Side-chain changes in a nanobody against an ATP-binding cassette protein

A tryptophan on a loop of the target offers its broad indole ring to a cluster of nanobody side chains. The target is an ATP-binding cassette domain-containing protein from Actinomycetes. All structures and shifts in binding described here come from computation, not measurement.

Target sequence: MPVELTALGHRFGSEPWLFRAMDFTFREGAVYALTGPSGSGKSTLLGILAGWIAPTEGSVVTRRDRSATWVFQNPHGVPGRSALDHVALPRLARGAAPDVADEEARHLLDRFALGHVASREFRALSGGEAQRLMLARAIASDPEILLIDEPTAQLDPTTGDTVNAVIGELSRDDTVVIVATHDTRTRDACSAVLDLGRFSPQVEE

Starting nanobody: QLQLVESGGGLVQAGGSMRLSCAASRNIDFYKMGWHRQAPGKQRELVAKILDGETSYADSVKGRFTISRDNTKNTVYLQMNSLKVEDTAVYYCAALASGLDGTYWGQGTQVTVSS

Predicted structure:
Amino acid sequence: MPVELTALGHRFGSEPWLFRAMDFTFREGAVYALTGPSGSGKSTLLGILAGWIAPTEGSVVTRRDRSATWVFQNPHGVPGRSALDHVALPRLARGAAPDVADEEARHLLDRFALGHVASREFRALSGGEAQRLMLARAIASDPEILLIDEPTAQLDPTTGDTVNAVIGELSRDDTVVIVATHDTRTRDACSAVLDLGRFSPQVEE
Amino acid sequence: QLQLVESGGGLVQAGGSMRLSCAASRNIDFYKMGWHRQAPGKQRELVAKILDGETSYADSVKGRFTISRDNTKNTVYLQMNSLKVEDTAVYYCAALASGLDGTYWGQGTQVTVSS
């Protein structure tokens, strides 16, 4: 399902506009890199898409309420629960039988190169494993919209590349995927780009 | 489903203090928690948020409001000091977990600041 931005603009109080007059359509089956300089409003746009921030002007249109799954910059899991449990949880919450939820979770772990840590507690995962696990859990929830915030910001380049490879694979899902990033390697793993710099309103000269 | 119930609102004189509470129906350790408010005729605005001990505030409340959480009670607080008439609004608690469901909202609690 597409997500449509119509004449979207935002600023805080009387400060300069972060972006304005933004017309854009996010489509499922593509992974969008949301780029722009620091302070250009990347996290603000994620907040608007998640319904936490009301835009100053314009609109966001989806088929349903703006219910989005948001993967934070730092991974957050239950320290004593296994990687498998983390990915099974969204399926169980939607009423799947435990053996079905576990089987589906194992397939997702394998897809995200985490099969070897299925029984490992979250606290024992590497940063890259934990970040990939958060992505796997997000996909297990079967989201319409997936927002990913700076997924490699706390990772060294080699570890970041393992996360970027997983991000690139998200185009296989029927989900609108939007990744806020300043990392060019993350951008290059995405299938499309929205550059917030193009909507910066200093052009009101 | 996560349920959020706000309490602690009411009438207070300008310059006074008030503490709002948001009780969650389950563990919130891994949630981004936020307080939002909606004044009459205005859009809902984020007032304060907390994740991993890191807090953020709207400019209009910095230095006056403090968000905190007690994970053992599954409760988030908003301590509001030096209240102004402009702080009059319905205050909503919000919760969002990384990689899980969308945002959960409470029903809101009214705060009225009289001069």

Numbering runs sequentially along each chain, not by an antibody scheme. That tryptophan, target Trp52, meets the nanobody's framework residues His36 and Leu46, Lys32 of the binding loop CDR1, and Ala94, Leu96 and Thr103 of CDR3. Each mutant is built on and compared with the reference, the best design so far, which at first is the starting nanobody.

1. Ser98Leu, in CDR3, is predicted to bind far worse. The serine lies against target Phe72 and hydrogen-bonds to its backbone, while its own backbone bonds to target Arg137. The mutant cannot be placed reliably on the target. Leucine adds bulk and lacks a hydroxyl, probably a poor match for this polar spot.

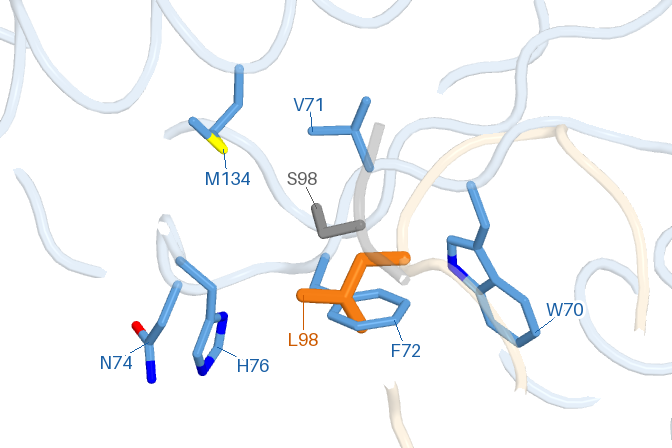
Ser98Leu overlaid on the reference pose, with the old side chain gray, the new one orange and target residues, including Phe72 and His76, blue. Only one of the repeated predictions is pictured each time, with dashes for its possible hydrogen bonds; some don't hold up in repeat predictions, and the text doesn't count them.

2. Leu51Glu+Leu96Met is also predicted to bind far worse. In the reference, Leu51 of CDR2 touches target Phe72 and His76, and Leu96 of CDR3 sits among target Trp52, Trp70 and Phe72. No dependable complex emerges. Burying a carboxylate beside a phenyl ring may be costly, but this mutant cannot separate the two changes.

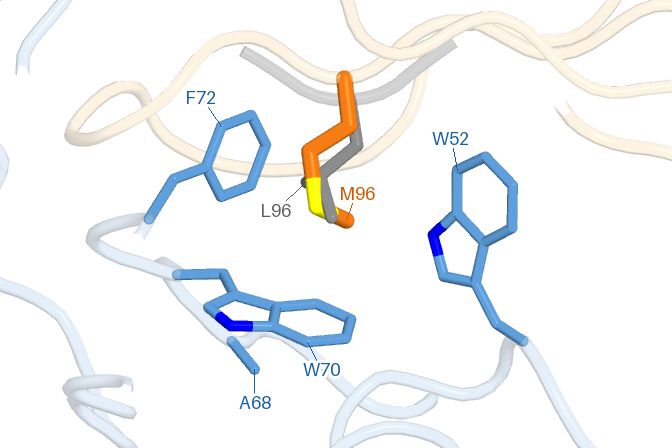
Leu96Met with target Trp52, Ala68, Trp70 and Phe72.

3. With Leu100Trp+Gly102Glu in CDR3, the nanobody is predicted to bind much worse. Its Leu100 normally rests on target Leu89 and Arg137, while its Gly102 only grazes target Ala68. Both replacements are larger, so crowding is plausible, although the mutant's position is too uncertain to tell.

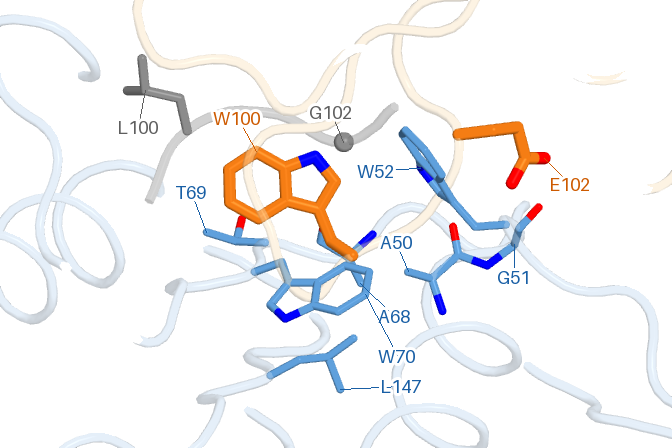
Leu100Trp+Gly102Glu overlaid on the reference pose, near target Trp52, Ala68, Thr69 and Trp70.

4. Leu96Gly is predicted to bind far worse, and gives no convincing docked structure. Glycine removes the CDR3 side chain that joins target Trp52, Trp70 and Phe72, which probably leaves a hollow among the rings and loosens the loop.

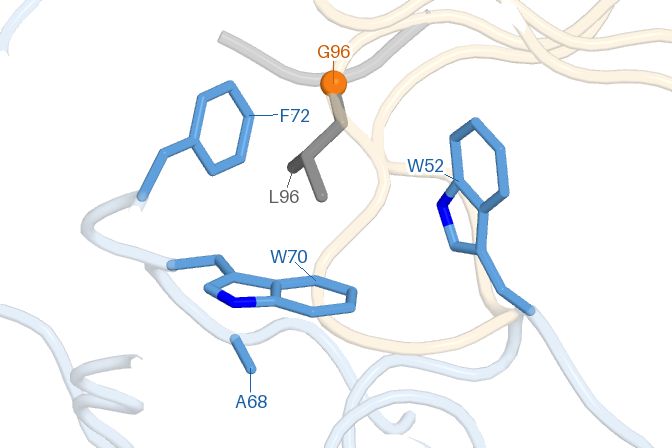
Leu96Gly overlaid on the reference pose, among target Trp52, Trp70 and Phe72.

5. The CDR1 mutant Lys32Thr is predicted to bind worse. Lysine reaches target Trp52 and Phe72, whereas threonine keeps only Phe72. Elsewhere, nanobody Phe30 trades target Pro79 for Leu89, and nanobody Leu100 picks up target Pro90. The likely lesson is that lysine's hydrocarbon stem provides packing that threonine is too short to replace.

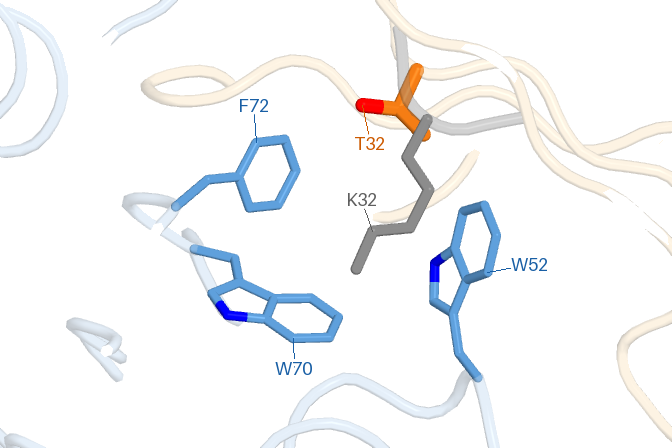
Lys32Thr beside target Trp52, Trp70 and Phe72.

6. Asp52Leu+Ser98Arg is predicted to bind far worse. The nanobody's own Asp52, in CDR2, hydrogen-bonds to target His76, and its Ser98 to the backbone of target Phe72. Leucine cannot make the first bond, and arginine is probably too long for the second. Without a trustworthy complex, either remains a possible cause.

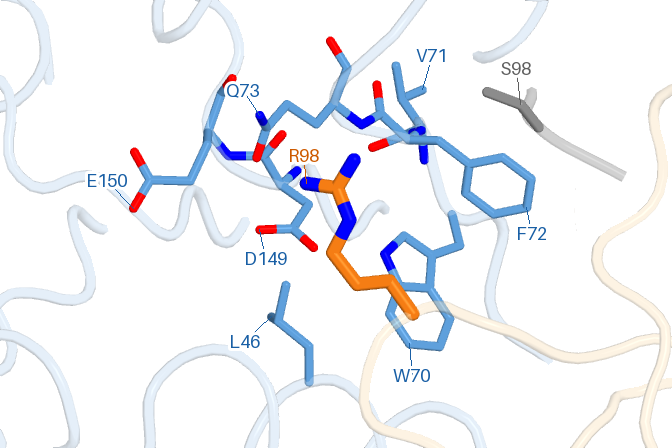
Ser98Arg overlaid on the reference pose, near target Trp70, Phe72, Asp149 and Glu150.

7. Combining Phe30Leu+Leu96Gly gives a mutant predicted to bind far worse, with no settled placement. Phe30 of CDR1 covers the target loop from His76 to Pro79 in the reference. Since Leu96Gly alone suffices for a large loss, this pair says little about position 30.

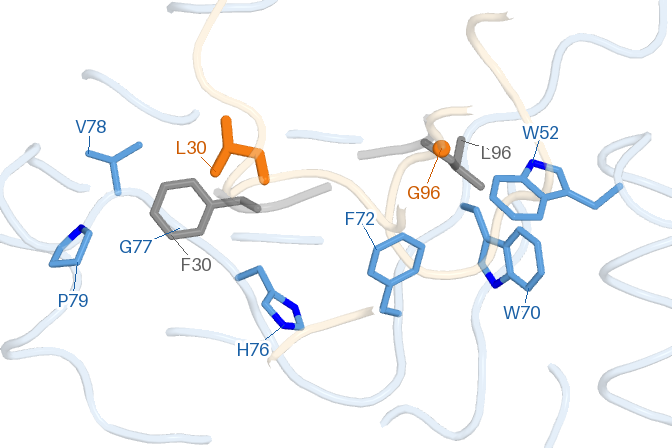
Phe30Leu+Leu96Gly overlaid on the reference pose, with target Trp52, Trp70, Phe72 and His76 to Pro79.

8. Lys32Leu+Leu96Met is predicted to bind far better and becomes the reference. Both positions keep their target partners: Trp52 and Phe72 for Leu32, and those rings plus Trp70 for Met96. Nanobody Leu51 loses touch with target His76. Leucine may preserve lysine's packing without burying a charge, and flexible methionine may fit the rings more closely, but neither can be credited alone. Met96's presence here does point suspicion at Glu51 in mutant 2.

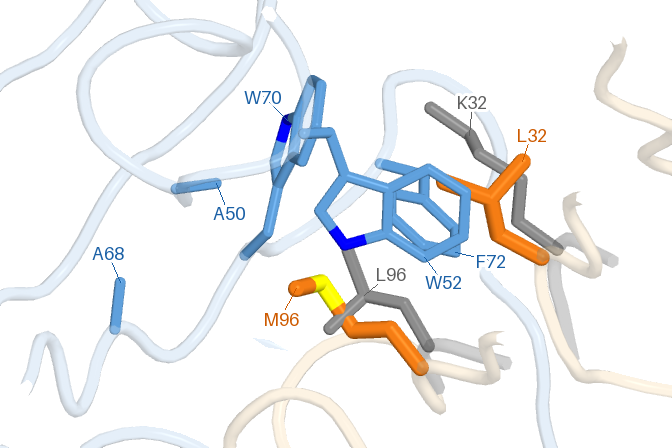
Lys32Leu+Leu96Met among target Trp52, Trp70 and Phe72.

9. Against this new reference, Leu100Glu+Gly102Ala is predicted to bind worse. Leucine contacts target Leu89, Pro90 and Arg137, but glutamate merely brushes target Ala68, Thr69 and Trp70, forming no salt bridge with the arginine. Nanobody Ala102 stays peripheral, and framework Asp59 comes near the like-charged target Glu15. Lost hydrophobic packing is the simplest reading.

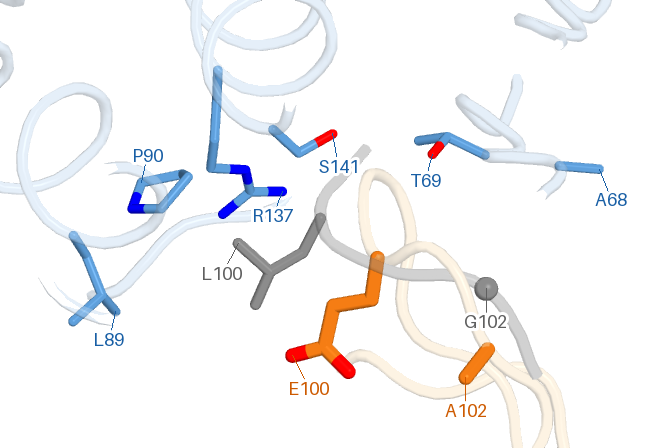
Leu100Glu+Gly102Ala with target Ala68, Leu89, Pro90 and Arg137.

10. Ser98Gly is predicted to bind far worse. The backbone bond to target Arg137 survives, but the hydrogen bond and packing with target Phe72 disappear, and nanobody Phe30 loses target Gly77. Glycine cannot be too bulky, so the serine side chain itself appears to matter.

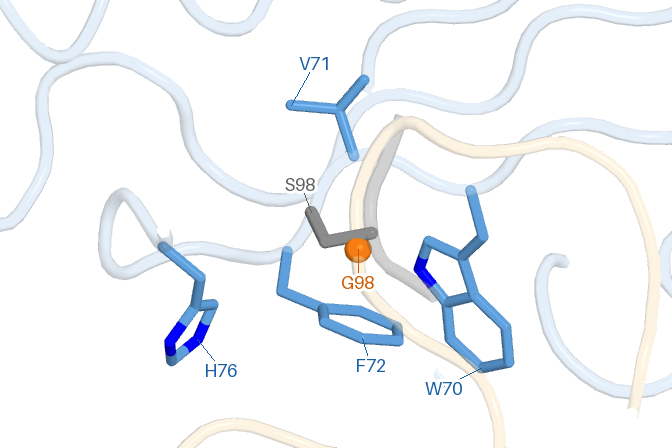
Ser98Gly beside target Trp70, Val71, Phe72 and His76.

11. Carrying Phe30His+Leu32Trp in CDR1, the nanobody is predicted to bind much worse. Its Phe30 had lain along target His76, Gly77 and Val78, and its Leu32 against target Trp52 and Phe72. No reliable arrangement replaces these contacts. Histidine may be too polar, tryptophan too large, or both.

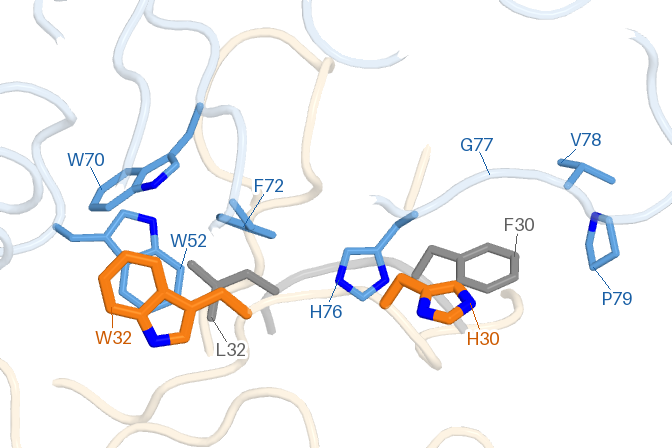
Phe30His+Leu32Trp with target Trp52, Phe72, His76 and Val78.

12. Leu51Phe+Ala95Phe is predicted to bind worse. Phe51 in CDR2 still meets target Phe72, while Phe95 in CDR3 makes no lasting contact where alanine had skimmed target Trp52. Nanobody Asp52 loses its hydrogen bond to target His76, and nanobody Phe30 slips off target Gly77, suggesting that the added bulk disturbs neighbouring contacts.

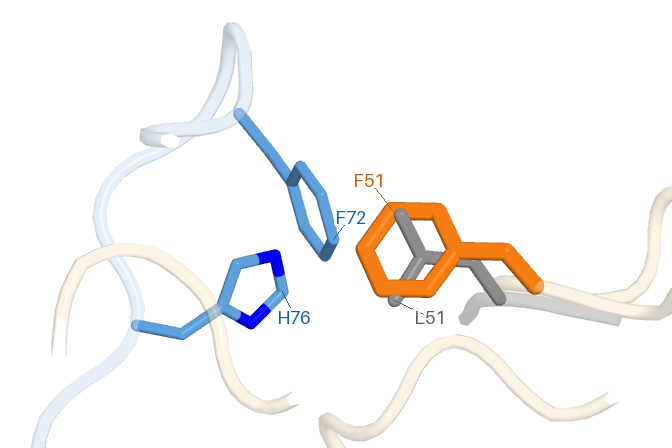
Leu51Phe beside target Phe72 and His76.

13. On its own, Phe30Leu is predicted to bind better and is carried forward. Leucine touches the same target residues, His76, Gly77 and Val78, and nanobody Leu51 regains target His76. The smaller hydrophobic side chain may let CDR1 and CDR2 settle more comfortably. In mutant 7, Leu96Gly presumably masked any benefit.

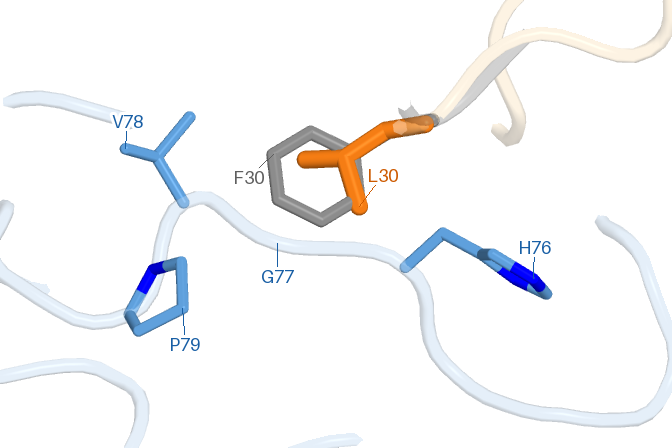
Phe30Leu along target His76, Gly77, Val78 and Pro79.

14. Met33Val+Gly99Ser is predicted to bind better, and both changes join the reference. In CDR3, Ser99 keeps glycine's backbone bond to target Trp70 and gives up the one to Ala138. In exchange, it nestles against target Met134 and Ala138 and hydrogen-bonds to Arg137. Nanobody Asp52 also gains packing with target His76. CDR1 position 33 hardly reaches target Trp52 before or after, so serine is the likelier contributor, though it is not tested alone.

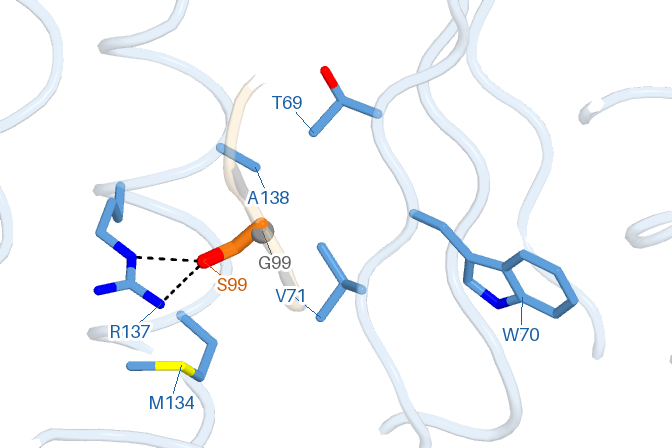
Gly99Ser with target Trp70, Met134, Arg137 and Ala138.

15. Ser98Phe+Gly102Tyr is predicted to bind far worse and finds no credible fit. Nanobody position 102 had only a glancing contact with target Ala68, whereas position 98 again loses the hydroxyl that bonds to target Phe72. That loss could explain the result, though tyrosine may contribute.

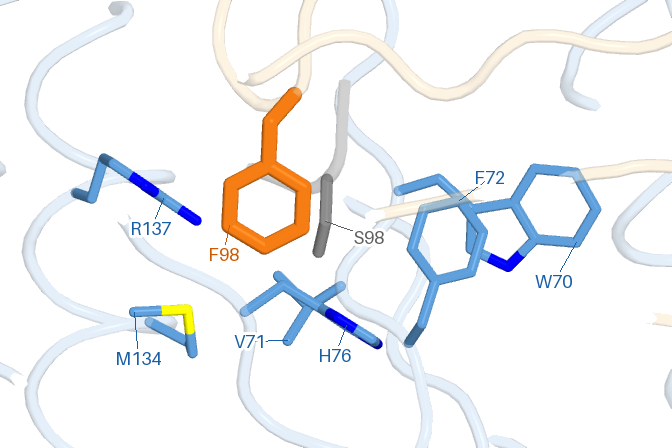
Ser98Phe overlaid on the reference pose, near target Phe72, Met134 and Arg137.

16. The mutant Leu30Asp+Ser99Arg is predicted to bind far worse. It adopts a different pose, in which Asp30 has no stable partner and Arg99 forms a salt bridge with target Glu15, leaving target Trp70, Met134, Arg137 and Ala138 behind. An attractive new ion pair apparently does not repay the lost contacts.

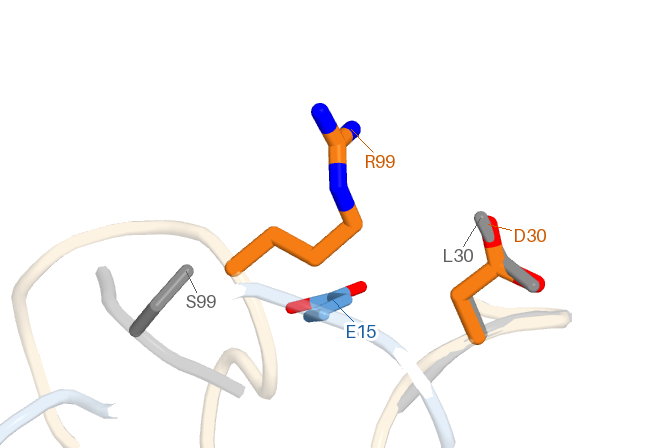
Leu30Asp+Ser99Arg with target Glu15, the reference nanobody overlaid on the new pose.

The best design overall is mutant 14, which carries Phe30Leu+Lys32Leu+Met33Val+Leu96Met+Gly99Ser. It is predicted to bind far better than the start, with a confidently modelled interface.

Final nanobody: QLQLVESGGGLVQAGGSMRLSCAASRNIDLYLVGWHRQAPGKQRELVAKILDGETSYADSVKGRFTISRDNTKNTVYLQMNSLKVEDTAVYYCAAMASSLDGTYWGQGTQVTVSS

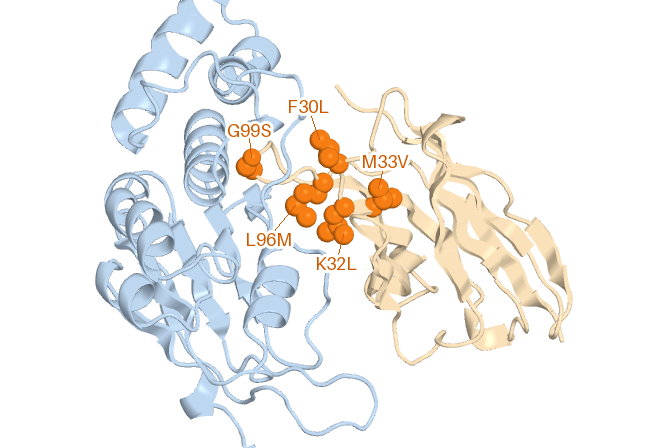
The final complex, with the target pale blue, the nanobody pale orange and side chains that differ from the start as orange spheres.

The predictions favor a binder that covers target Trp52, Trp70 and Phe72 with medium-sized, uncharged side chains, here Leu32, Leu51 and Met96. They also favor leucine at binder position 30, against the target's His76 to Val78 loop, and at position 100, against target Leu89 and Arg137.

Small polar side chains supply the hydrogen bonds. The binder's Ser98 has the strongest support, since every mutant replacing it is predicted to bind far worse. Its Ser99 bonds to target Arg137, its Asp52 to target His76, and its Thr103, never varied, to target Trp52. The models argue against shortening binder position 32 to threonine or stripping 96 to glycine. Less certainly, because the changes come in pairs, they also disfavor new charges at 30, 51, 99 or 100 and large aromatic rings at 32, 51, 95 or 100.